Antibody mutations against Arabidopsis NERD

The target is zinc finger CCCH domain-containing protein 19 (NERD) from Arabidopsis thaliana.

Target sequence: SDETMEWASKELLDLVVHMRRGDRSFLPMLEVQTLLLAYIKRYNLRDPRRKSQVICDSRLQNLFGKSHVGHFEMLNLLDSHFLK

Starting antibody Fv, numbered sequentially along each chain: VH: QVQLVESGGGVVQPGRSLRLSCTASGFTFNDYDMMWVRQAPGKGLEWVAAISYDGRQKMYADSVKGRFTISRDNSKNILFLQMDSLRLEDTAVYYCARDDWARSFDYWGQGTLVTFSS VL: DIQMTQSPSSVSASVGDRVTITCRASQGIYEWLAWYQQKPGKAPKLLIYSASSLQSGVPSRFSGSGSGSDFTLTISSLQPEDFATYYCQQTNTKPYTFGGGTKVEHK

Folding the sequences together gives this model.
Amino acid sequence: SDETMEWASKELLDLVVHMRRGDRSFLPMLEVQTLLLAYIKRYNLRDPRRKSQVICDSRLQNLFGKSHVGHFEMLNLLDSHFLK
Amino acid sequence: QVQLVESGGGVVQPGRSLRLSCTASGFTFNDYDMMWVRQAPGKGLEWVAAISYDGRQKMYADSVKGRFTISRDNSKNILFLQMDSLRLEDTAVYYCARDDWARSFDYWGQGTLVTFSS
Amino acid sequence: DIQMTQSPSSVSASVGDRVTITCRASQGIYEWLAWYQQKPGKAPKLLIYSASSLQSGVPSRFSGSGSGSDFTLTISSLQPEDFATYYCQQTNTKPYTFGGGTKVEHK
């Protein structure tokens, strides 16, 4: 069987499945961005000092490859996680 | 007290250039993404450009792409908008705004007007 | 881009009236919506962020509601200083597009 049928990277799917209670269905980029902002708010990940920054938890660190990311930067990084 | 002050607007001829400045005070400038928003006389608000807190990432509205350049000097707390190849449809008051991405554009400057002579 | 449709374009109202302004996004934006007030010759002023959160210093007669694609700004009892133009803005995705505005004017 073909094992490369997923629409997103493993790291992005982990976020999506977590936020959507197991649903791994395709989400367009704009809905993924909405989910990401909701995730950051839910887990209070915004840097209290640098307002443009997110302090990545383990899941976001796996997704973005950094311990801190800018809001602008992380939206740009999402594109590479879409495989289709 | 957060303060944003725009300058550099004026009356120009089509095809010419202008550089707008926005001087920031009362907050740590390089902690924030910054925006330019414009408003044509009697019209609504139009987002123009954005720049990340460190100046490394920039985004432009399609209507200005290739003609306008956003930049910032974090050592002097100044945001810039270089406007080249100006057109009549660029007539507007230009505002700079601070992007508190959790709280939207929480502070705006007073605006600077760009118009054209006939 | 996400398009924001704001209605009505204008409202004639008296001091004390309840005024309701609506804003619709062309797709779901969860709660990522802001409301601004703008008086002639002045910069916009943030009233509401995240659909319903009141910005510091904004009177409690202003409230926001909605999620998804349909949002409402309500002024519970209009005051003389509330005659202004109001704009919604989606803050989900750059470019952060604005609604066309609603002018609230004295009847």

All structures and binding effects here are computed predictions, not experimental measurements.

Trial 1. What does VH Q57G, in CDR-H2, do to the starting design?

Result: Predicted affinity is lower. The glutamine rests against target F72 and hydrogen bonds to target N76. Glycine loses the bond and only grazes the ring, which probably explains the drop.

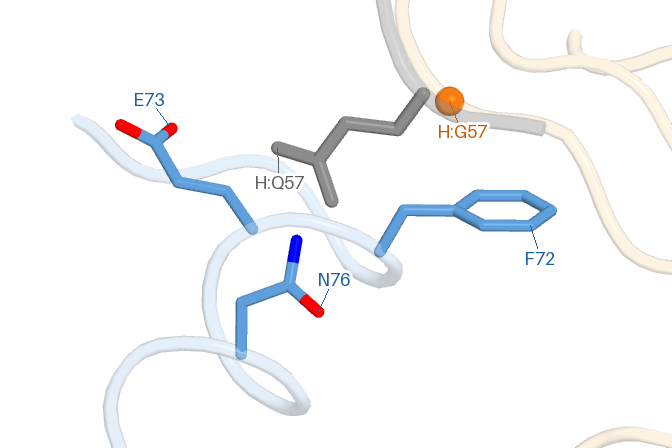
VH Q57G near target F72, E73 and N76, with the old side chain gray, the new one orange and target residues blue. The close-ups each come from a single predicted structure, whose polar contacts are dashed; the text counts only contacts that most of the models share.

Trial 2. How does VH W101T, in CDR-H3, fare?

Result: Predicted affinity is much lower. The tryptophan touches target L37, I40, R46, S52, V54 and H71 and hydrogen bonds to the target K51 backbone. Threonine is presumably too small to fill that space, and the antibody cannot be placed reliably.

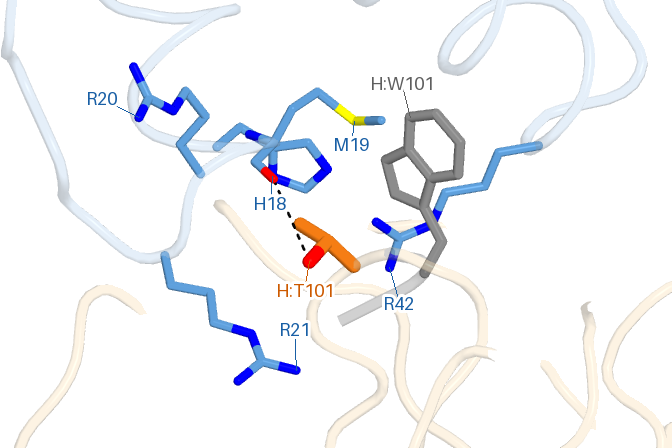
VH W101T, with the old binder overlaid on the new pose, near target H18, M19, R20, R21 and R42.

Trial 3. What follows from VH Q57K?

Result: It gives far lower predicted affinity. The pose becomes uncertain, so nothing dependable replaces the glutamine's contacts with target F72 and N76. Added positive charge may suit this arginine- and lysine-rich site poorly.

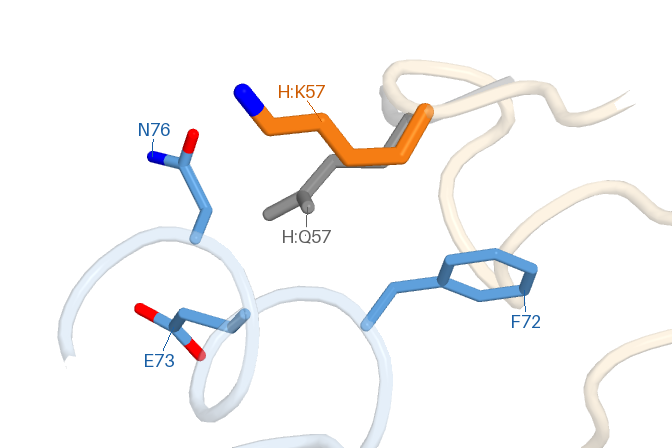
VH Q57K beside target F72, E73 and N76.

Trial 4. What about VH Q57D?

Result: Predicted affinity is higher, and this variant replaces the start as the running best. Aspartate keeps the same contacts with target F72 and N76, so these do not explain the gain. Its advantage over glutamine, glycine and lysine suggests that negative charge helps, despite the nearby target E73.

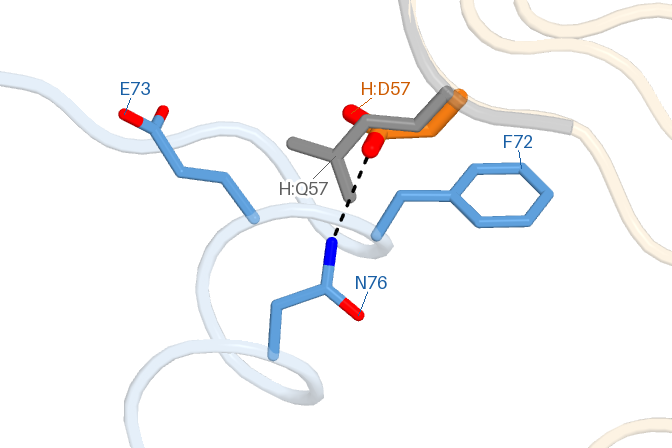
VH Q57D beside target F72, E73 and N76.

Trial 5. What happens when VH M59Q and VL N92Y come together?

Result: The pair has much lower predicted affinity. Beforehand, the methionine lies against target F72 and the asparagine hydrogen bonds to target T34; afterward, no trustworthy pose emerges. Lost hydrophobic packing or crowding by tyrosine could be responsible, but the two effects cannot be separated.

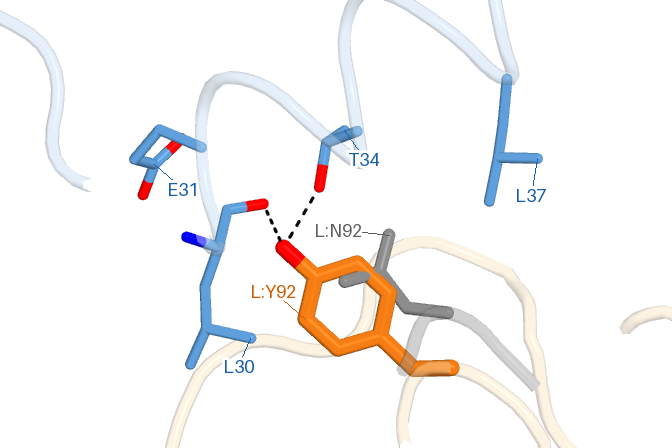
VL N92Y with target L30, E31, T34 and L37.

Trial 6. How do VH M59N and VH W101D fare together?

Result: Predicted affinity is lower. Asparagine still meets target F72, but aspartate touches only target R46 and K51, giving up the tryptophan's hydrophobic contacts with target L37, I40, V54 and M74. That loss is a plausible cause, though neither mutation is tested alone.

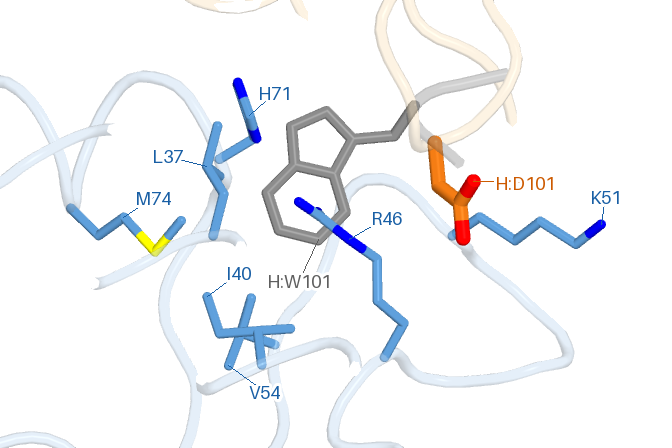
VH W101D among target L37, I40, R46, K51, V54, H71 and M74.

Trial 7. What is the effect of VH D31E with VL K94A?

Result: Predicted affinity is about the same, and neither mutation is kept. The VH acid moves its salt bridge from target R50 to R49 and retains its backbone bonds to target S52. Alanine gives up the lysine's contacts with target H71 and F72, while VH W101 and R103 gain bonds to that histidine, perhaps compensating.

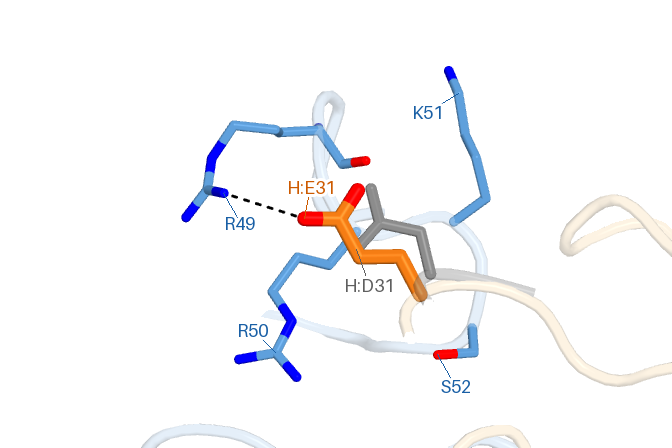
VH D31E alongside target R49, R50, K51 and S52.

Trial 8. What does VH D100N do?

Result: Predicted affinity is far lower. The aspartate has no persistent target contact in the running best, and the variant has no reliable pose, so contacts leave this unexplained. Its charge may matter, since it pairs with target R46 in the starting design, or it may help shape CDR-H3.

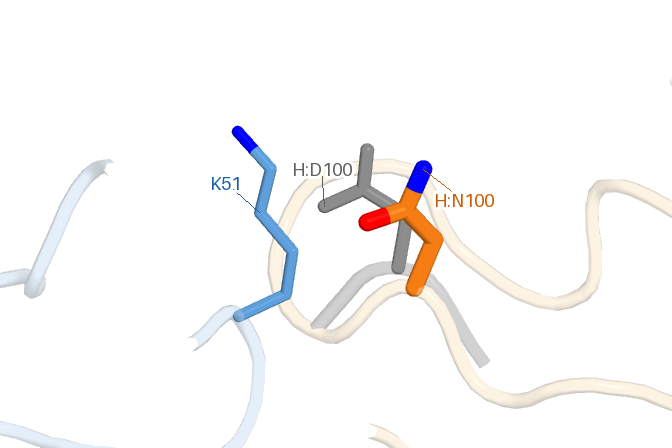
VH D100N near target K51.

Trial 9. How does VH A50F compare with the running best?

Result: Its predicted affinity is much lower. Alanine fits against target F72, whereas with phenylalanine the antibody has no convincing placement. There is probably no room here for another ring.

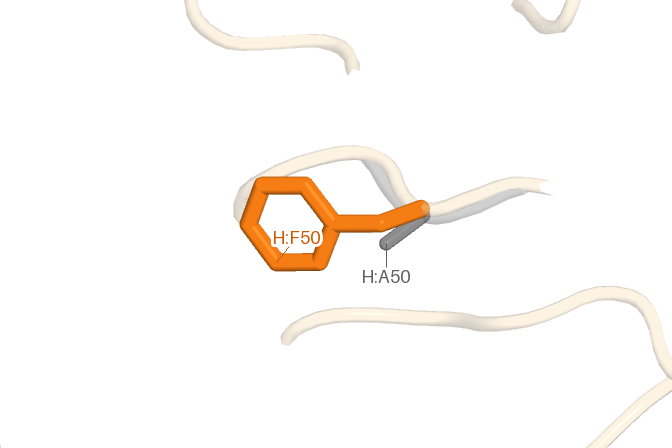
VH A50F, with the old binder overlaid on the new pose and no target residue near enough to draw.

Trial 10. What comes of pairing VH M59Y with VL K94F?

Result: Together they give higher predicted affinity, and both join the running best. Tyrosine keeps the methionine's contact with target F72 and adds hydrogen bonds to that residue's backbone and to target N76. Phenylalanine drops the lysine's bond to target H71 but touches target L75 as well as F72. An aromatic enclosure seems to suit this hydrophobic patch, although neither mutation can take sole credit.

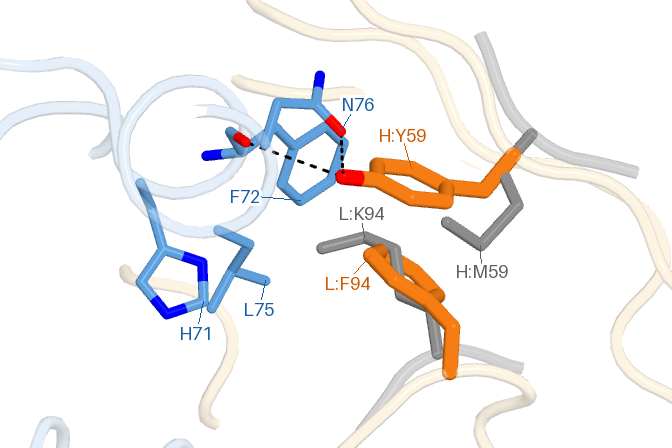
VL K94F and VH M59Y around target H71, F72, L75 and N76.

Trial 11. What happens with VL Y30V, in CDR-L1?

Result: Predicted affinity comes out lower. Tyrosine leans on target A38 in a helix, while valine merely brushes target T34. The shorter side chain apparently lacks the reach.

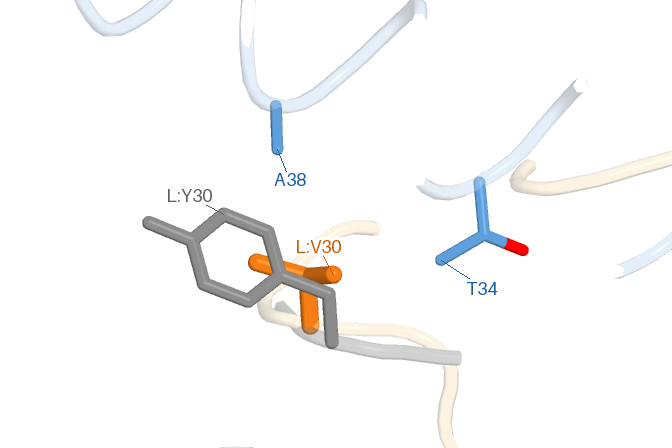
VL Y30V near target T34 and A38.

Trial 12. How does VH R103H, in CDR-H3, fare?

Result: Predicted affinity is essentially unchanged, so the running best stands. Arginine sits against the like-charged target R46; histidine instead touches target L37 and hydrogen bonds to target H71. Elsewhere, VH M35 loses contact with target F72, and the gains and losses may cancel.

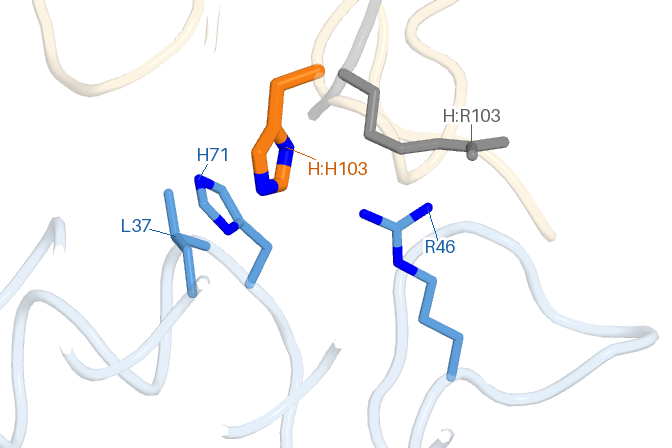
VH R103H with target L37, R46 and H71.

Trial 13. What about VH R103D?

Result: Predicted affinity is higher, and the mutation is carried forward. A salt bridge to target R46 replaces the close approach of two positive charges. Since the largely neutral histidine brings no gain, the benefit probably requires attraction as well as relief from repulsion.

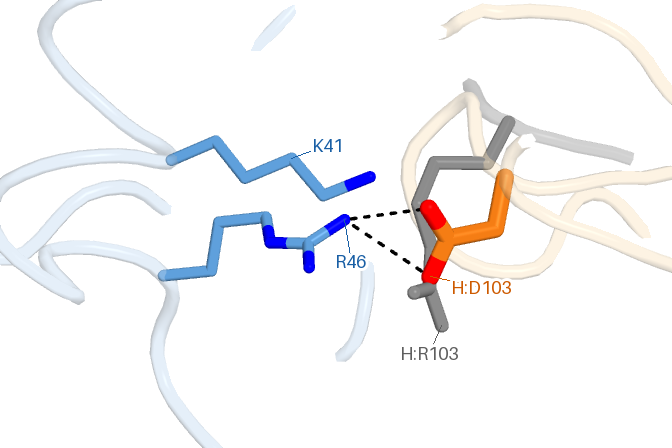
VH R103D beside target K41 and R46.

Trial 14. What does VL N92V, in CDR-L3, do?

Result: It leaves predicted affinity much lower. Valine touches target Q33, T34 and L37 but cannot make the asparagine's hydrogen bond to target T34. VH D31 also loses contacts with the target loop from R50 to S52. A well-placed polar group seems worth more here than extra nonpolar contact.

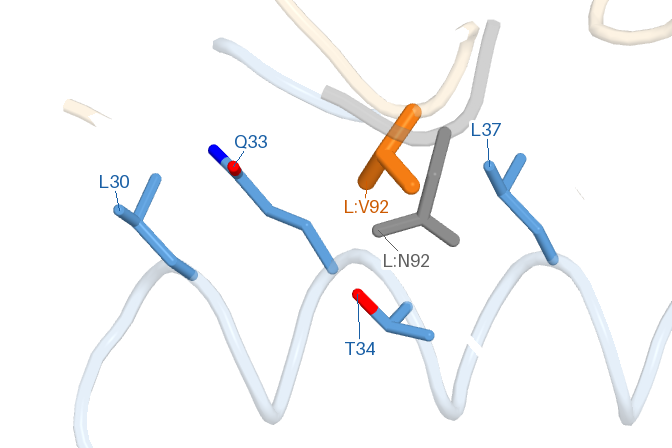
VL N92V among target L30, Q33, T34 and L37.

Trial 15. What is the effect of VH S52V?

Result: Predicted affinity is far lower. The serine sits against target F72, and with valine the binding pose is unresolved. A branched side chain may crowd this spot, as phenylalanine seems to at VH position 50.

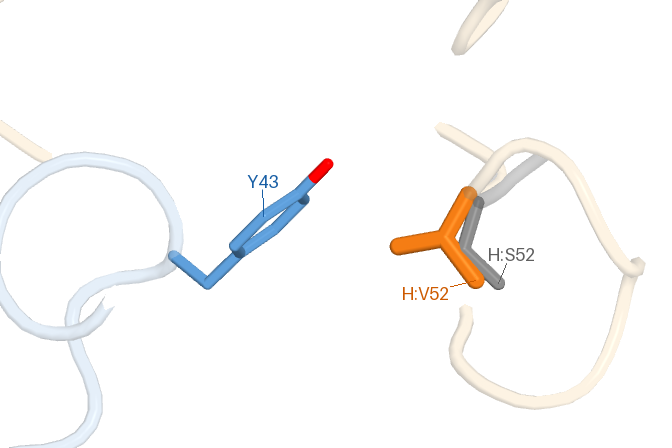
VH S52V, with the old binder overlaid on the new pose, near target Y43.

Trial 16. How does VL E31D compare with the running best?

Result: Its predicted affinity is higher, and the mutation is kept. Both acids form a salt bridge with target K41, but aspartate also nestles against that lysine, while VL Y30 trades contact with target K41 for T34. The shorter acid may allow a snugger fit.

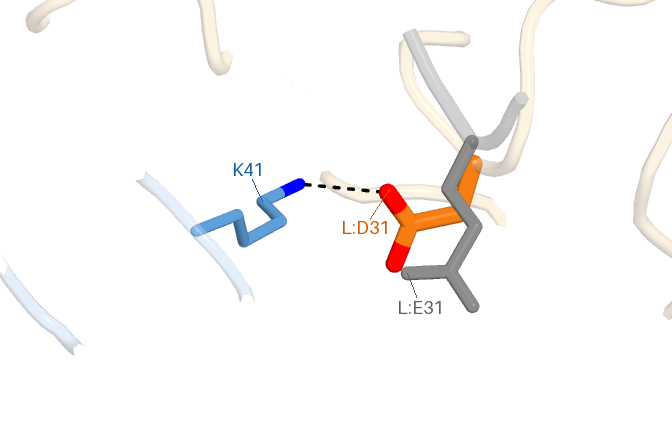
VL E31D beside target K41.

The best design overall carries VH Q57D, M59Y and R103D with VL E31D and K94F. Its predicted affinity is much higher than that of the start, and its interface is modelled with confidence.

Final design: VH: QVQLVESGGGVVQPGRSLRLSCTASGFTFNDYDMMWVRQAPGKGLEWVAAISYDGRDKYYADSVKGRFTISRDNSKNILFLQMDSLRLEDTAVYYCARDDWADSFDYWGQGTLVTFSS VL: DIQMTQSPSSVSASVGDRVTITCRASQGIYDWLAWYQQKPGKAPKLLIYSASSLQSGVPSRFSGSGSGSDFTLTISSLQPEDFATYYCQQTNTFPYTFGGGTKVEHK

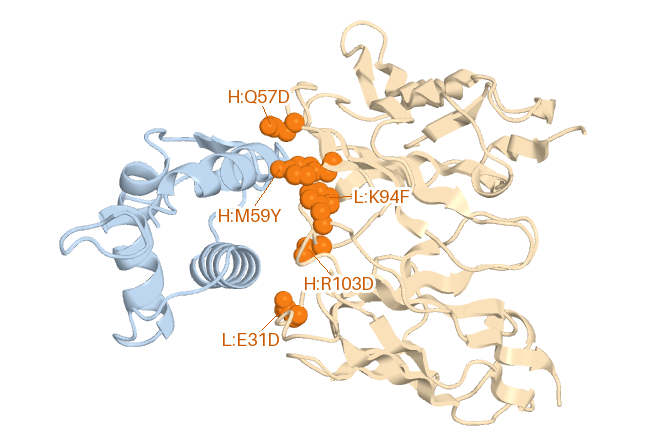
The whole final complex, with the target pale blue, the binder pale orange and side chains that differ from the start as orange spheres.

The predictions favor a large aromatic side chain at VH W101, spanning target L37, I40, V54 and H71, with acids facing the surrounding positive charges. VH D31 pairs with target R49 and R50, VH D100 with target K51, VH D103 with target K41 and R46, and VL D31 with target K41.

Around target F72, they favor small residues at VH A50 and S52 and the aromatic pair VH Y59 and VL F94, with VH D57 and Y59 hydrogen bonding to target N76. Along the target helix bearing T34 and A38, they favor the hydrogen bond of VL N92 and the reach of VL Y30.

They argue against shrinking VH W101 or VL Y30, neutralizing VH D100, adding bulk at VH A50 or S52, putting glycine or lysine at VH position 57, and replacing the polar VL N92 with valine.